The target is a DUF2188 domain-containing protein from Cellulomonadaceae.

Target sequence: MEVLGREEATMVQVHTIHDGGQWRNRVDGLQQGTAYDDRSCAVAAGRLIVSELGGTFYGHDVDGHVVESWASSARPRRETVTARYTA

Starting antibody Fv, numbered sequentially along each chain: VH: QVQLVQSGAEVKKPGSSVKVSCKASGGTFRRYYISWVRQAPGQGLEWMGGIIPVFDDANYAQKFQGRVTITADESTSTAYMELSSLRSEDTAVYYCARVDSREDGKNVVDVWGQGTMVTVSS VL: QSVLTQPPSVSGAPGQRVTISCTGGNSKIGAGSPIHWYQQLPGAAPKLLIYGRSNRPSGVPDRFSGSQSGTSASLAITGLQADDEADYYCQSADSSTNILFFGGGTQLTVL

All structures and outcomes here are computed predictions, and none has been tested experimentally.

## VH Tyr32

Problem: Is the VH tyrosine 32 to aspartate variant predicted to retain less affinity than the starting design?

Solution: Yes, far less. In CDR-H1, Tyr32 hydrogen bonds to the target's Glu8. Aspartate is shorter and negative, so it probably replaces that bond with repulsion. The variant cannot be placed reliably on the target.

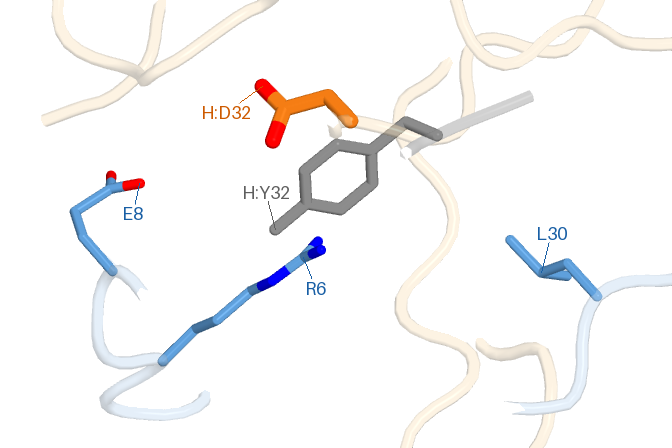
VH tyrosine 32 to aspartate with target Arg6, Glu8 and Leu30, showing the old side chain in gray, the new in orange and target residues in blue. Only one of the repeated predictions is pictured each time, with dashes for its possible hydrogen bonds; only those that persist from model to model count as bonds in the text.

## VH Phe55

Problem: What's the predicted binding outcome of VH phenylalanine 55 to tyrosine?

Solution: A large reduction. Phe55, in CDR-H2, rests against the target's Asn25, Arg26, Val27, Gln32 and Ile49. Tyrosine adds only a hydroxyl, but this patch may offer it neither room nor a polar partner. No dependable binding arrangement emerges.

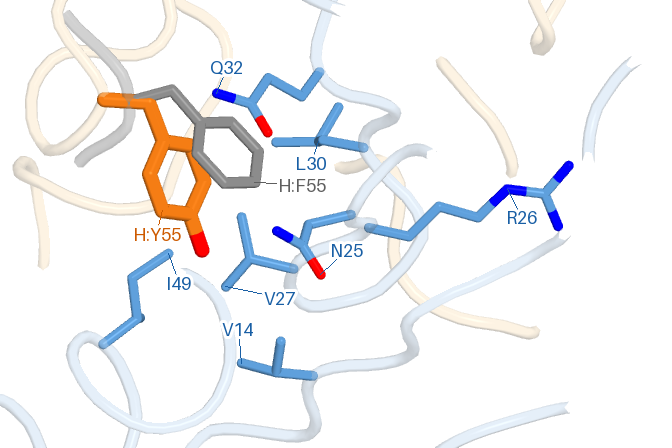
VH phenylalanine 55 to tyrosine, overlaid on the earlier pose, with target residues including Asn25, Val27 and Ile49.

## VL Ser95

Problem: Does VL serine 95 to lysine make the antibody a weaker predicted binder?

Solution: Yes, much weaker. This CDR-L3 serine only grazes the target's Gln31, which does little to explain the loss. A long, charged side chain might disturb the loop, though the variant's placement is too uncertain to tell.

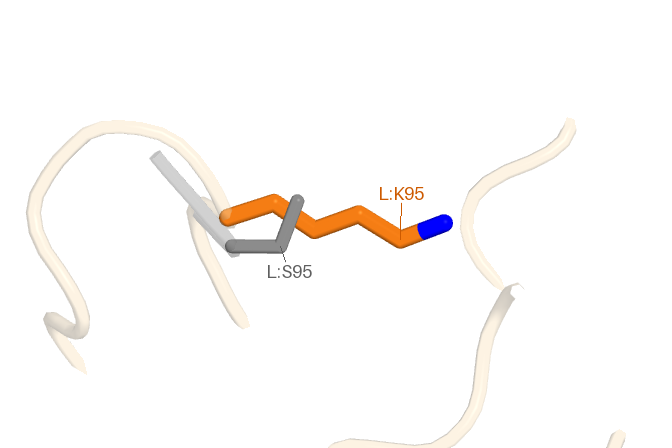
VL serine 95 to lysine, overlaid on the earlier pose, with no target residue close enough to draw.

## VL Tyr51

Problem: Identify the impact of VL tyrosine 51 to aspartate on predicted binding strength.

Solution: It decreases sharply. This framework tyrosine lies against the target's Leu4 and hydrogen bonds to its backbone. Aspartate lacks the ring's reach and nonpolar surface, which may be why the model finds no convincing fit.

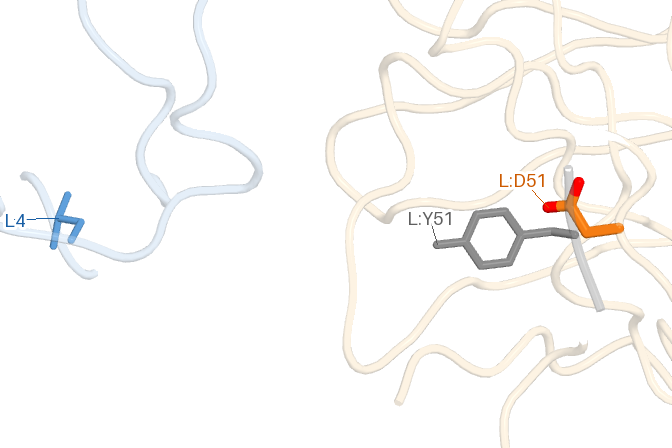
VL tyrosine 51 to aspartate with target Leu4.

## VH Glu103 with VL Tyr51, Ser95 and Ser96

Problem: Suppose someone swaps VH glutamate 103 to serine, plus VL tyrosine 51 to valine, serine 95 to aspartate and serine 96 to arginine. Is that a predicted upgrade?

Solution: No, a steep downgrade. Beforehand, VH Glu103 (CDR-H3) brushes the target's Arg6, VL Tyr51 holds its Leu4, and VL Ser96 (CDR-L3) makes a backbone hydrogen bond to its Gln31, which VL Ser95 grazes. Afterwards, the complex is poorly defined. No single substitution can be blamed, although changes at VL 51 and 95 also fare badly alone.

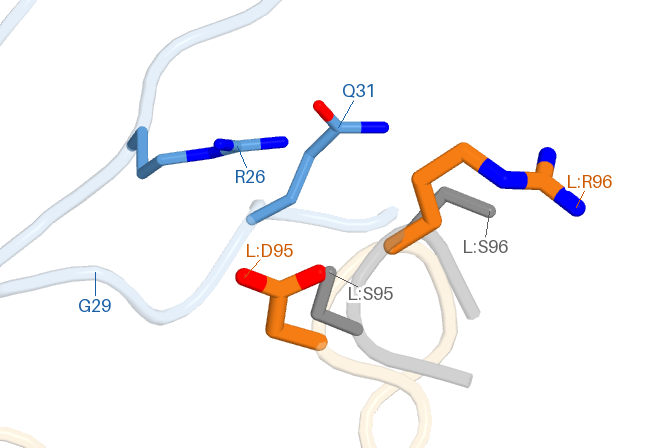
VL serine 96 to arginine and serine 95 to aspartate with target Arg26, Gly29 and Gln31.

## VH Ile52

Problem: VH isoleucine 52 to tryptophan: good idea or bad idea for predicted binding?

Solution: Bad idea; it drops heavily. Ile52, in CDR-H2, makes a hydrophobic contact with the target's Leu30. Tryptophan is also hydrophobic but probably too bulky here, and the variant has no trustworthy position on the target.

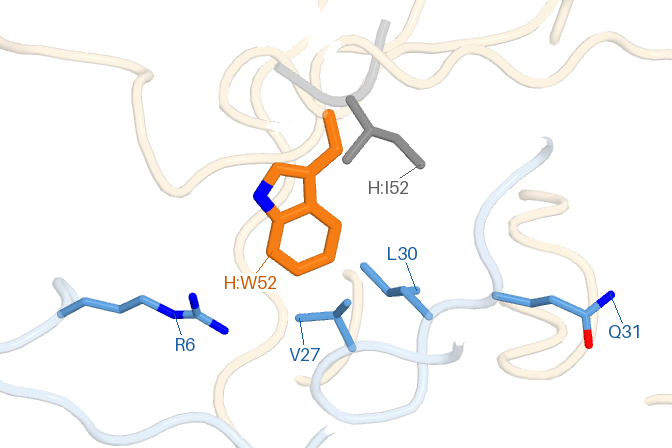
VH isoleucine 52 to tryptophan with target Arg6, Val27, Leu30 and Gln31.

## VH Val108

Problem: Does the VH valine 108 to lysine variant retain less predicted affinity than the running best?

Solution: Yes, much less. Val108, in CDR-H3, only skims the target's Leu4, and the variant yields no reliable complex. So slight a contact leaves the loss unexplained, though a positive charge may sit poorly near the target's Leu4 and Arg6.

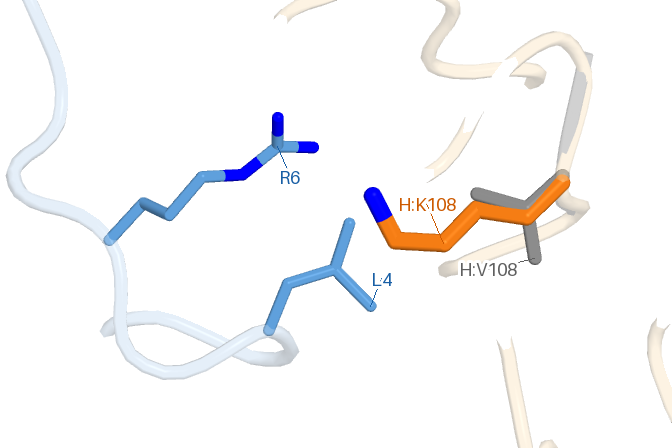
VH valine 108 to lysine, overlaid on the earlier pose, with target Leu4 and Arg6.

## VH Arg102

Problem: What's the modelled binding outcome of VH arginine 102 to histidine?

Solution: A severe reduction. This CDR-H3 arginine leans on the target's Asp28 and makes a backbone hydrogen bond to its Arg6, despite their like charges. Histidine, shorter and mostly neutral, probably suits the aspartate less well. Where the variant would sit is unresolved.

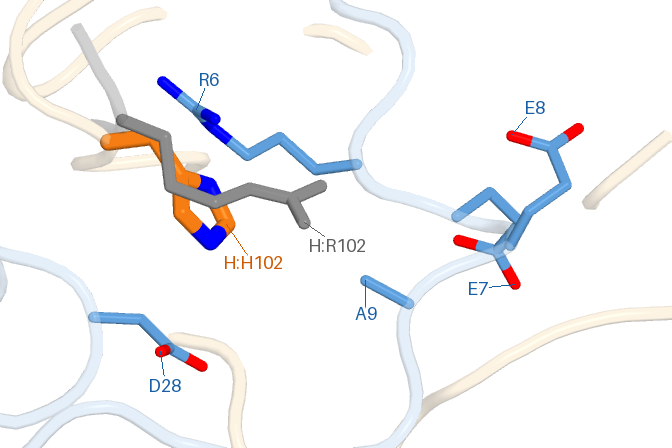
VH arginine 102 to histidine with target residues including Arg6 and Asp28.

## VH Arg31, Arg102 and Gly105 with VL Ser96

Problem: Do VH arginine 31 to valine, arginine 102 to lysine and glycine 105 to tyrosine, with VL serine 96 to asparagine, weaken predicted binding?

Solution: Yes, it is weaker. In CDR-H1, VH Arg31 forms a salt bridge with the target's Asp28, hydrogen bonds to the Ala9 and Met11 backbone and touches Val12; valine only meets Val27. VH Val54 loses its own contact with Val27.

VH Lys102 bridges to Asp28 but stays near the positive Arg6. VH Tyr105 reaches Leu4, where glycine only grazed Arg6, and VL Asn96 keeps the Gln31 bond while adding one to Arg26. The gains apparently fall short, but the substitutions cannot be judged separately.

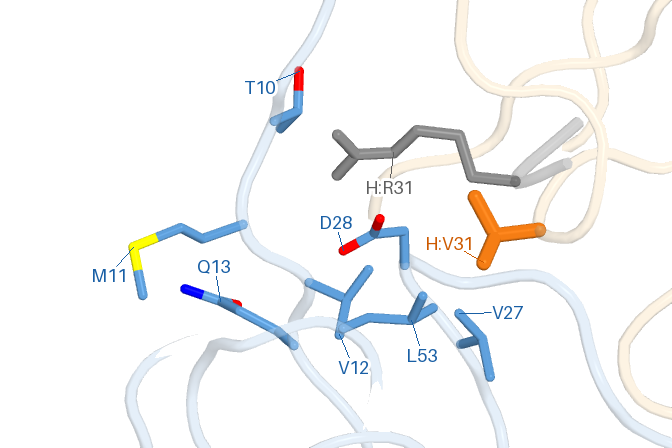
VH arginine 31 to valine with target residues including Met11, Val12, Val27 and Asp28.

## VH Asp57

Problem: Identify the impact of VH aspartate 57 to glutamate on computed binding strength.

Solution: It increases, and this design becomes the running best. In CDR-H2, aspartate hydrogen bonds to the backbone of the target's Gly33. Glutamate keeps that bond, adds bonds to Thr34's backbone and side chain, and lies along Gln32 to Thr34. Its extra methylene probably brings the same charge within better reach of this loop. VH Arg31 also gains a bond to the target's Thr10 backbone.

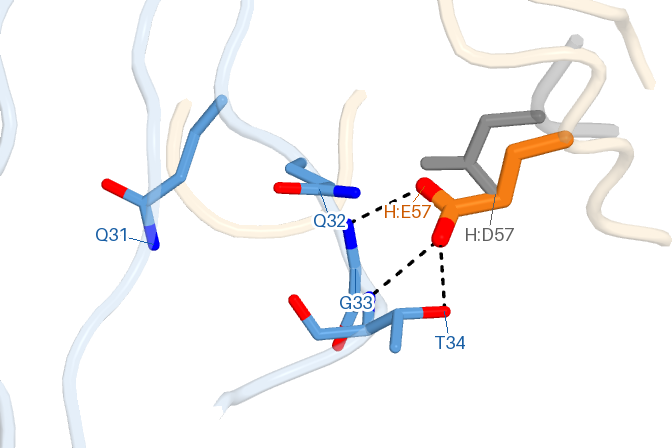
VH aspartate 57 to glutamate with target Gln31, Gln32, Gly33 and Thr34.

## VH Asp100

Problem: Suppose someone swaps VH aspartate 100 to asparagine. Is that an upgrade for predicted binding?

Solution: Yes, an upgrade, and it joins VH Glu57 in the running best. This CDR-H3 residue keeps touching the target's Leu4 but gives up a salt bridge with Arg6. The antibody shifts, bringing VH Val2 against the target's Glu7. These contacts don't clearly explain the gain, though a neutral amide may better suit a stretch containing both Glu7 and Glu8.

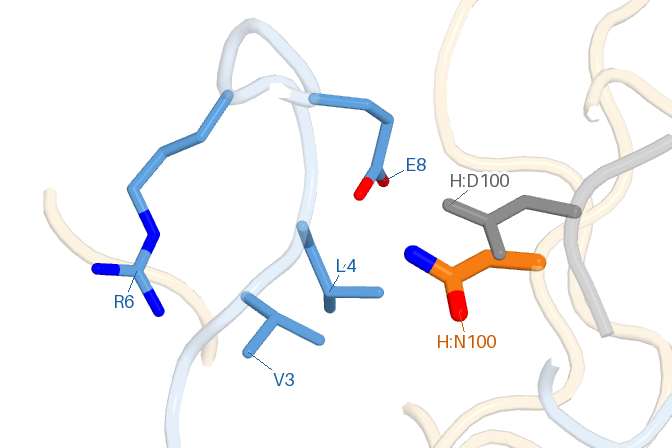
VH aspartate 100 to asparagine with target Val3, Leu4, Arg6 and Glu8.

## VL Ser54

Problem: VL serine 54 to asparagine: good idea or bad idea for modelled binding?

Solution: Neither, really. It holds about steady, so the running best stays. Neither small polar residue makes lasting contact with the target from this CDR-L2 position. A salt bridge appears between VH Arg102 and the target's Asp28, without evident benefit.

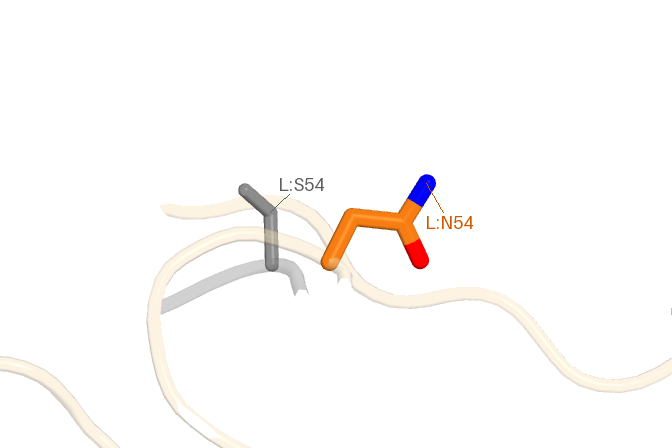
VL serine 54 to asparagine, with no target residue close enough to draw.

## VH Gly27, Asp56 and Ser101 with VL Ser96

Problem: With VH glycine 27 to proline, aspartate 56 to asparagine and serine 101 to aspartate, plus VL serine 96 to lysine, does the design retain less predicted affinity than the running best?

Solution: Yes, it retains less. VH positions 27 (CDR-H1) and 56 (CDR-H2) lose faint contacts with the target's Glu7 and Tyr85/Thr86, respectively. VH Asp101 (CDR-H3) sits on Gly29 and Leu30 as serine did, perhaps a poor place for a charge. VL Lys96 keeps the Gln31 bond and adds a salt bridge with Asp19.

As the antibody shifts, VH Glu57 gains a bond to the target's Gln32, but VH Arg102 loses Thr10 and Asp28, and VH Val2 leaves Glu7. Which substitution is responsible is unclear.

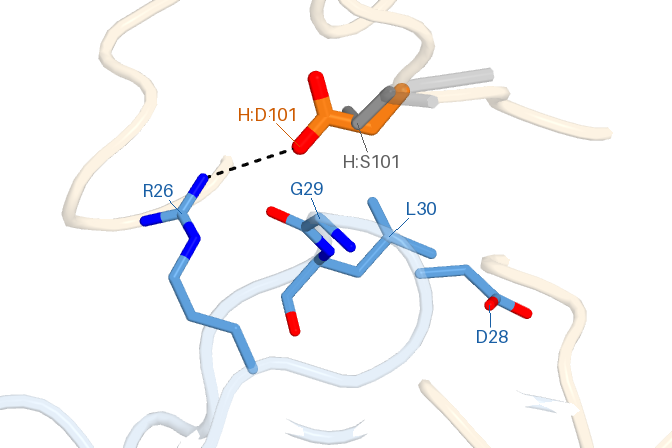
VH serine 101 to aspartate with target Arg26, Asp28, Gly29 and Leu30.

## VH Arg31

Problem: What's the predicted binding outcome of VH arginine 31 to threonine?

Solution: No meaningful shift, and arginine stays. Threonine touches the target's Val27 but gives up arginine's Thr10 backbone bond, Val12 contact and Asp28 salt bridge. The antibody resettles and VH Arg102 bridges to Asp28, which may compensate. Losing Arg31 therefore need not be what hurts the earlier valine-containing design.

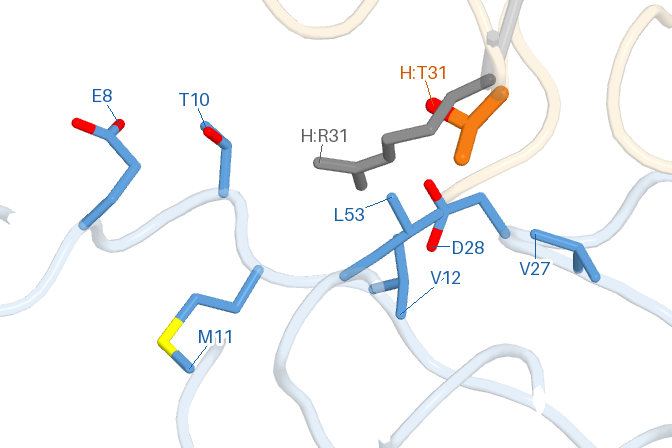
VH arginine 31 to threonine with target residues including Thr10, Val12, Val27 and Asp28.

## VH Thr28

Problem: Does VH threonine 28 to serine make the antibody a weaker predicted binder?

Solution: No, it is essentially unchanged, and threonine stays. This CDR-H1 residue hydrogen bonds to the target's Glu8 in the starting design but has no stable contact in the running best. Serine makes none either, so the missing methyl probably matters little. VH Val2 slips off the target's Glu7 without apparent cost.

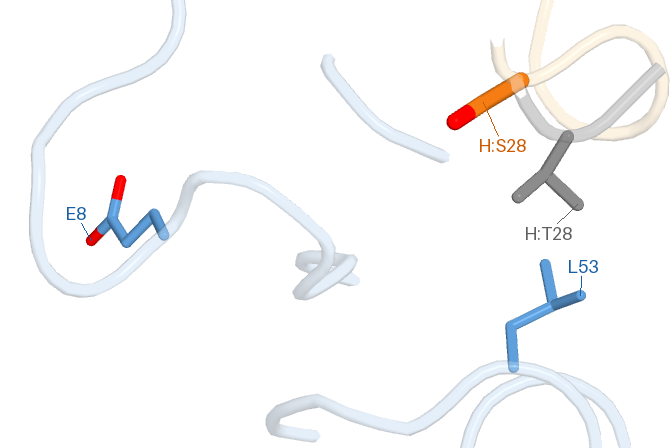
VH threonine 28 to serine with target Glu8 and Leu53.

## VH Tyr33

Problem: Identify the impact of VH tyrosine 33 to isoleucine on expected binding strength.

Solution: It decreases greatly. Both residues touch the target's Leu30 from CDR-H1, but with isoleucine the antibody moves. VH Ser101 loses the target's Gly29, VH Arg102 its bond to Thr10, and VH Val2 its contact with Glu7. The flat ring may set a spacing that a branched side chain cannot maintain.

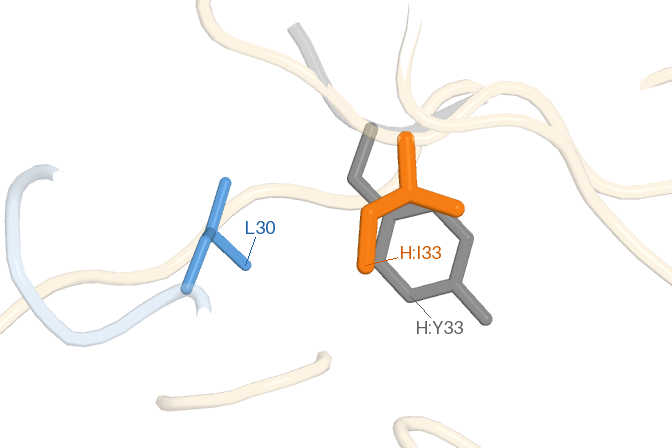
VH tyrosine 33 to isoleucine with target Leu30.

## VH Pro53, Glu103, Lys106 and Asn107

Problem: Suppose someone swaps VH proline 53 to leucine, glutamate 103 to aspartate, lysine 106 to aspartate and asparagine 107 to histidine. Is that a predicted upgrade?

Solution: Yes, an upgrade, and all four carry forward. In CDR-H3, His107 settles against the target's Leu30, which asparagine only brushed, while Asp103 loses glutamate's glancing contact with Met1 and Val3. VH positions 53 (CDR-H2) and 106 (CDR-H3) make no persistent contact before or after.

The antibody shifts: VH Glu57 gains contact with the target's Gln32, and VH Arg102 bonds to the Met11 backbone and bridges to Asp28. Better coverage of Leu30 may help, but no substitution can be credited alone.

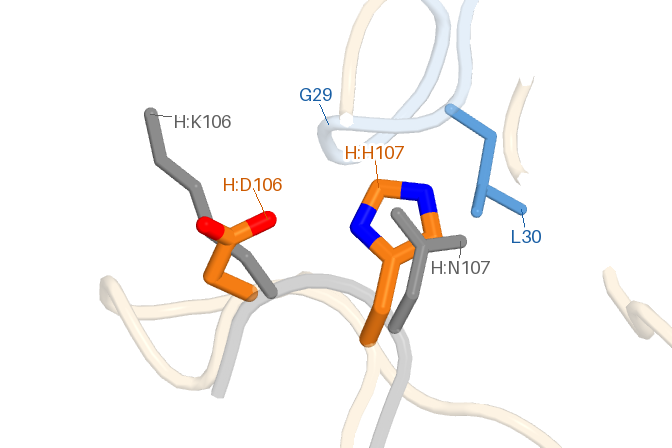
VH asparagine 107 to histidine and lysine 106 to aspartate with target Gly29 and Leu30.

## What the predictions favor

The overall best design carries VH Leu53, Glu57, Asn100, Asp103, Asp106 and His107. It has a confidently modelled interface and is predicted to bind far better than the starting design.

Its sequence: VH: QVQLVQSGAEVKKPGSSVKVSCKASGGTFRRYYISWVRQAPGQGLEWMGGIILVFDEANYAQKFQGRVTITADESTSTAYMELSSLRSEDTAVYYCARVNSRDDGDHVVDVWGQGTMVTVSS VL: QSVLTQPPSVSGAPGQRVTISCTGGNSKIGAGSPIHWYQQLPGAAPKLLIYGRSNRPSGVPDRFSGSQSGTSASLAITGLQADDEADYYCQSADSSTNILFFGGGTQLTVL

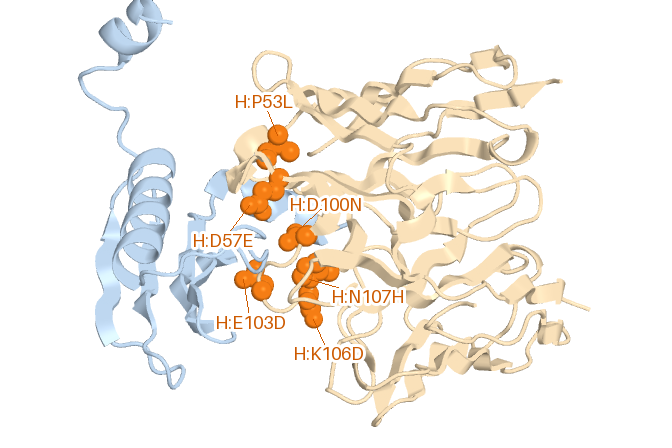
The final complex, with the target pale blue, the binder pale orange and side chains that differ from the start as orange spheres.

The predictions favor closely fitted packing around the target's Val27 and Leu30. VH Tyr33, Ile52, Phe55, Ser101 and His107 surround Leu30, while VH Val54 covers Val27 and Ile49. Shape appears to matter: isoleucine at VH 33, tryptophan at 52 and tyrosine at 55 all fare badly.

Around that core, they favor glutamate at VH 57 to reach the target's Gly33 and Thr34, and neutral asparagine at VH 100. VL Ser96 and Asn98 hydrogen bond to the target's Gln31. The target's acidic residues pair with arginines: Asp28 with VH 31 and 102, Glu52 with VH 30, and Glu7 with VH 98. Of these, VH 31 tolerates threonine, whereas histidine at VH 102 is costly.

The predictions also favor keeping the tyrosines at VH 32 and VL 51 over aspartate, and avoiding lysine at VH 108 and VL 95, even though those last positions hardly meet the target.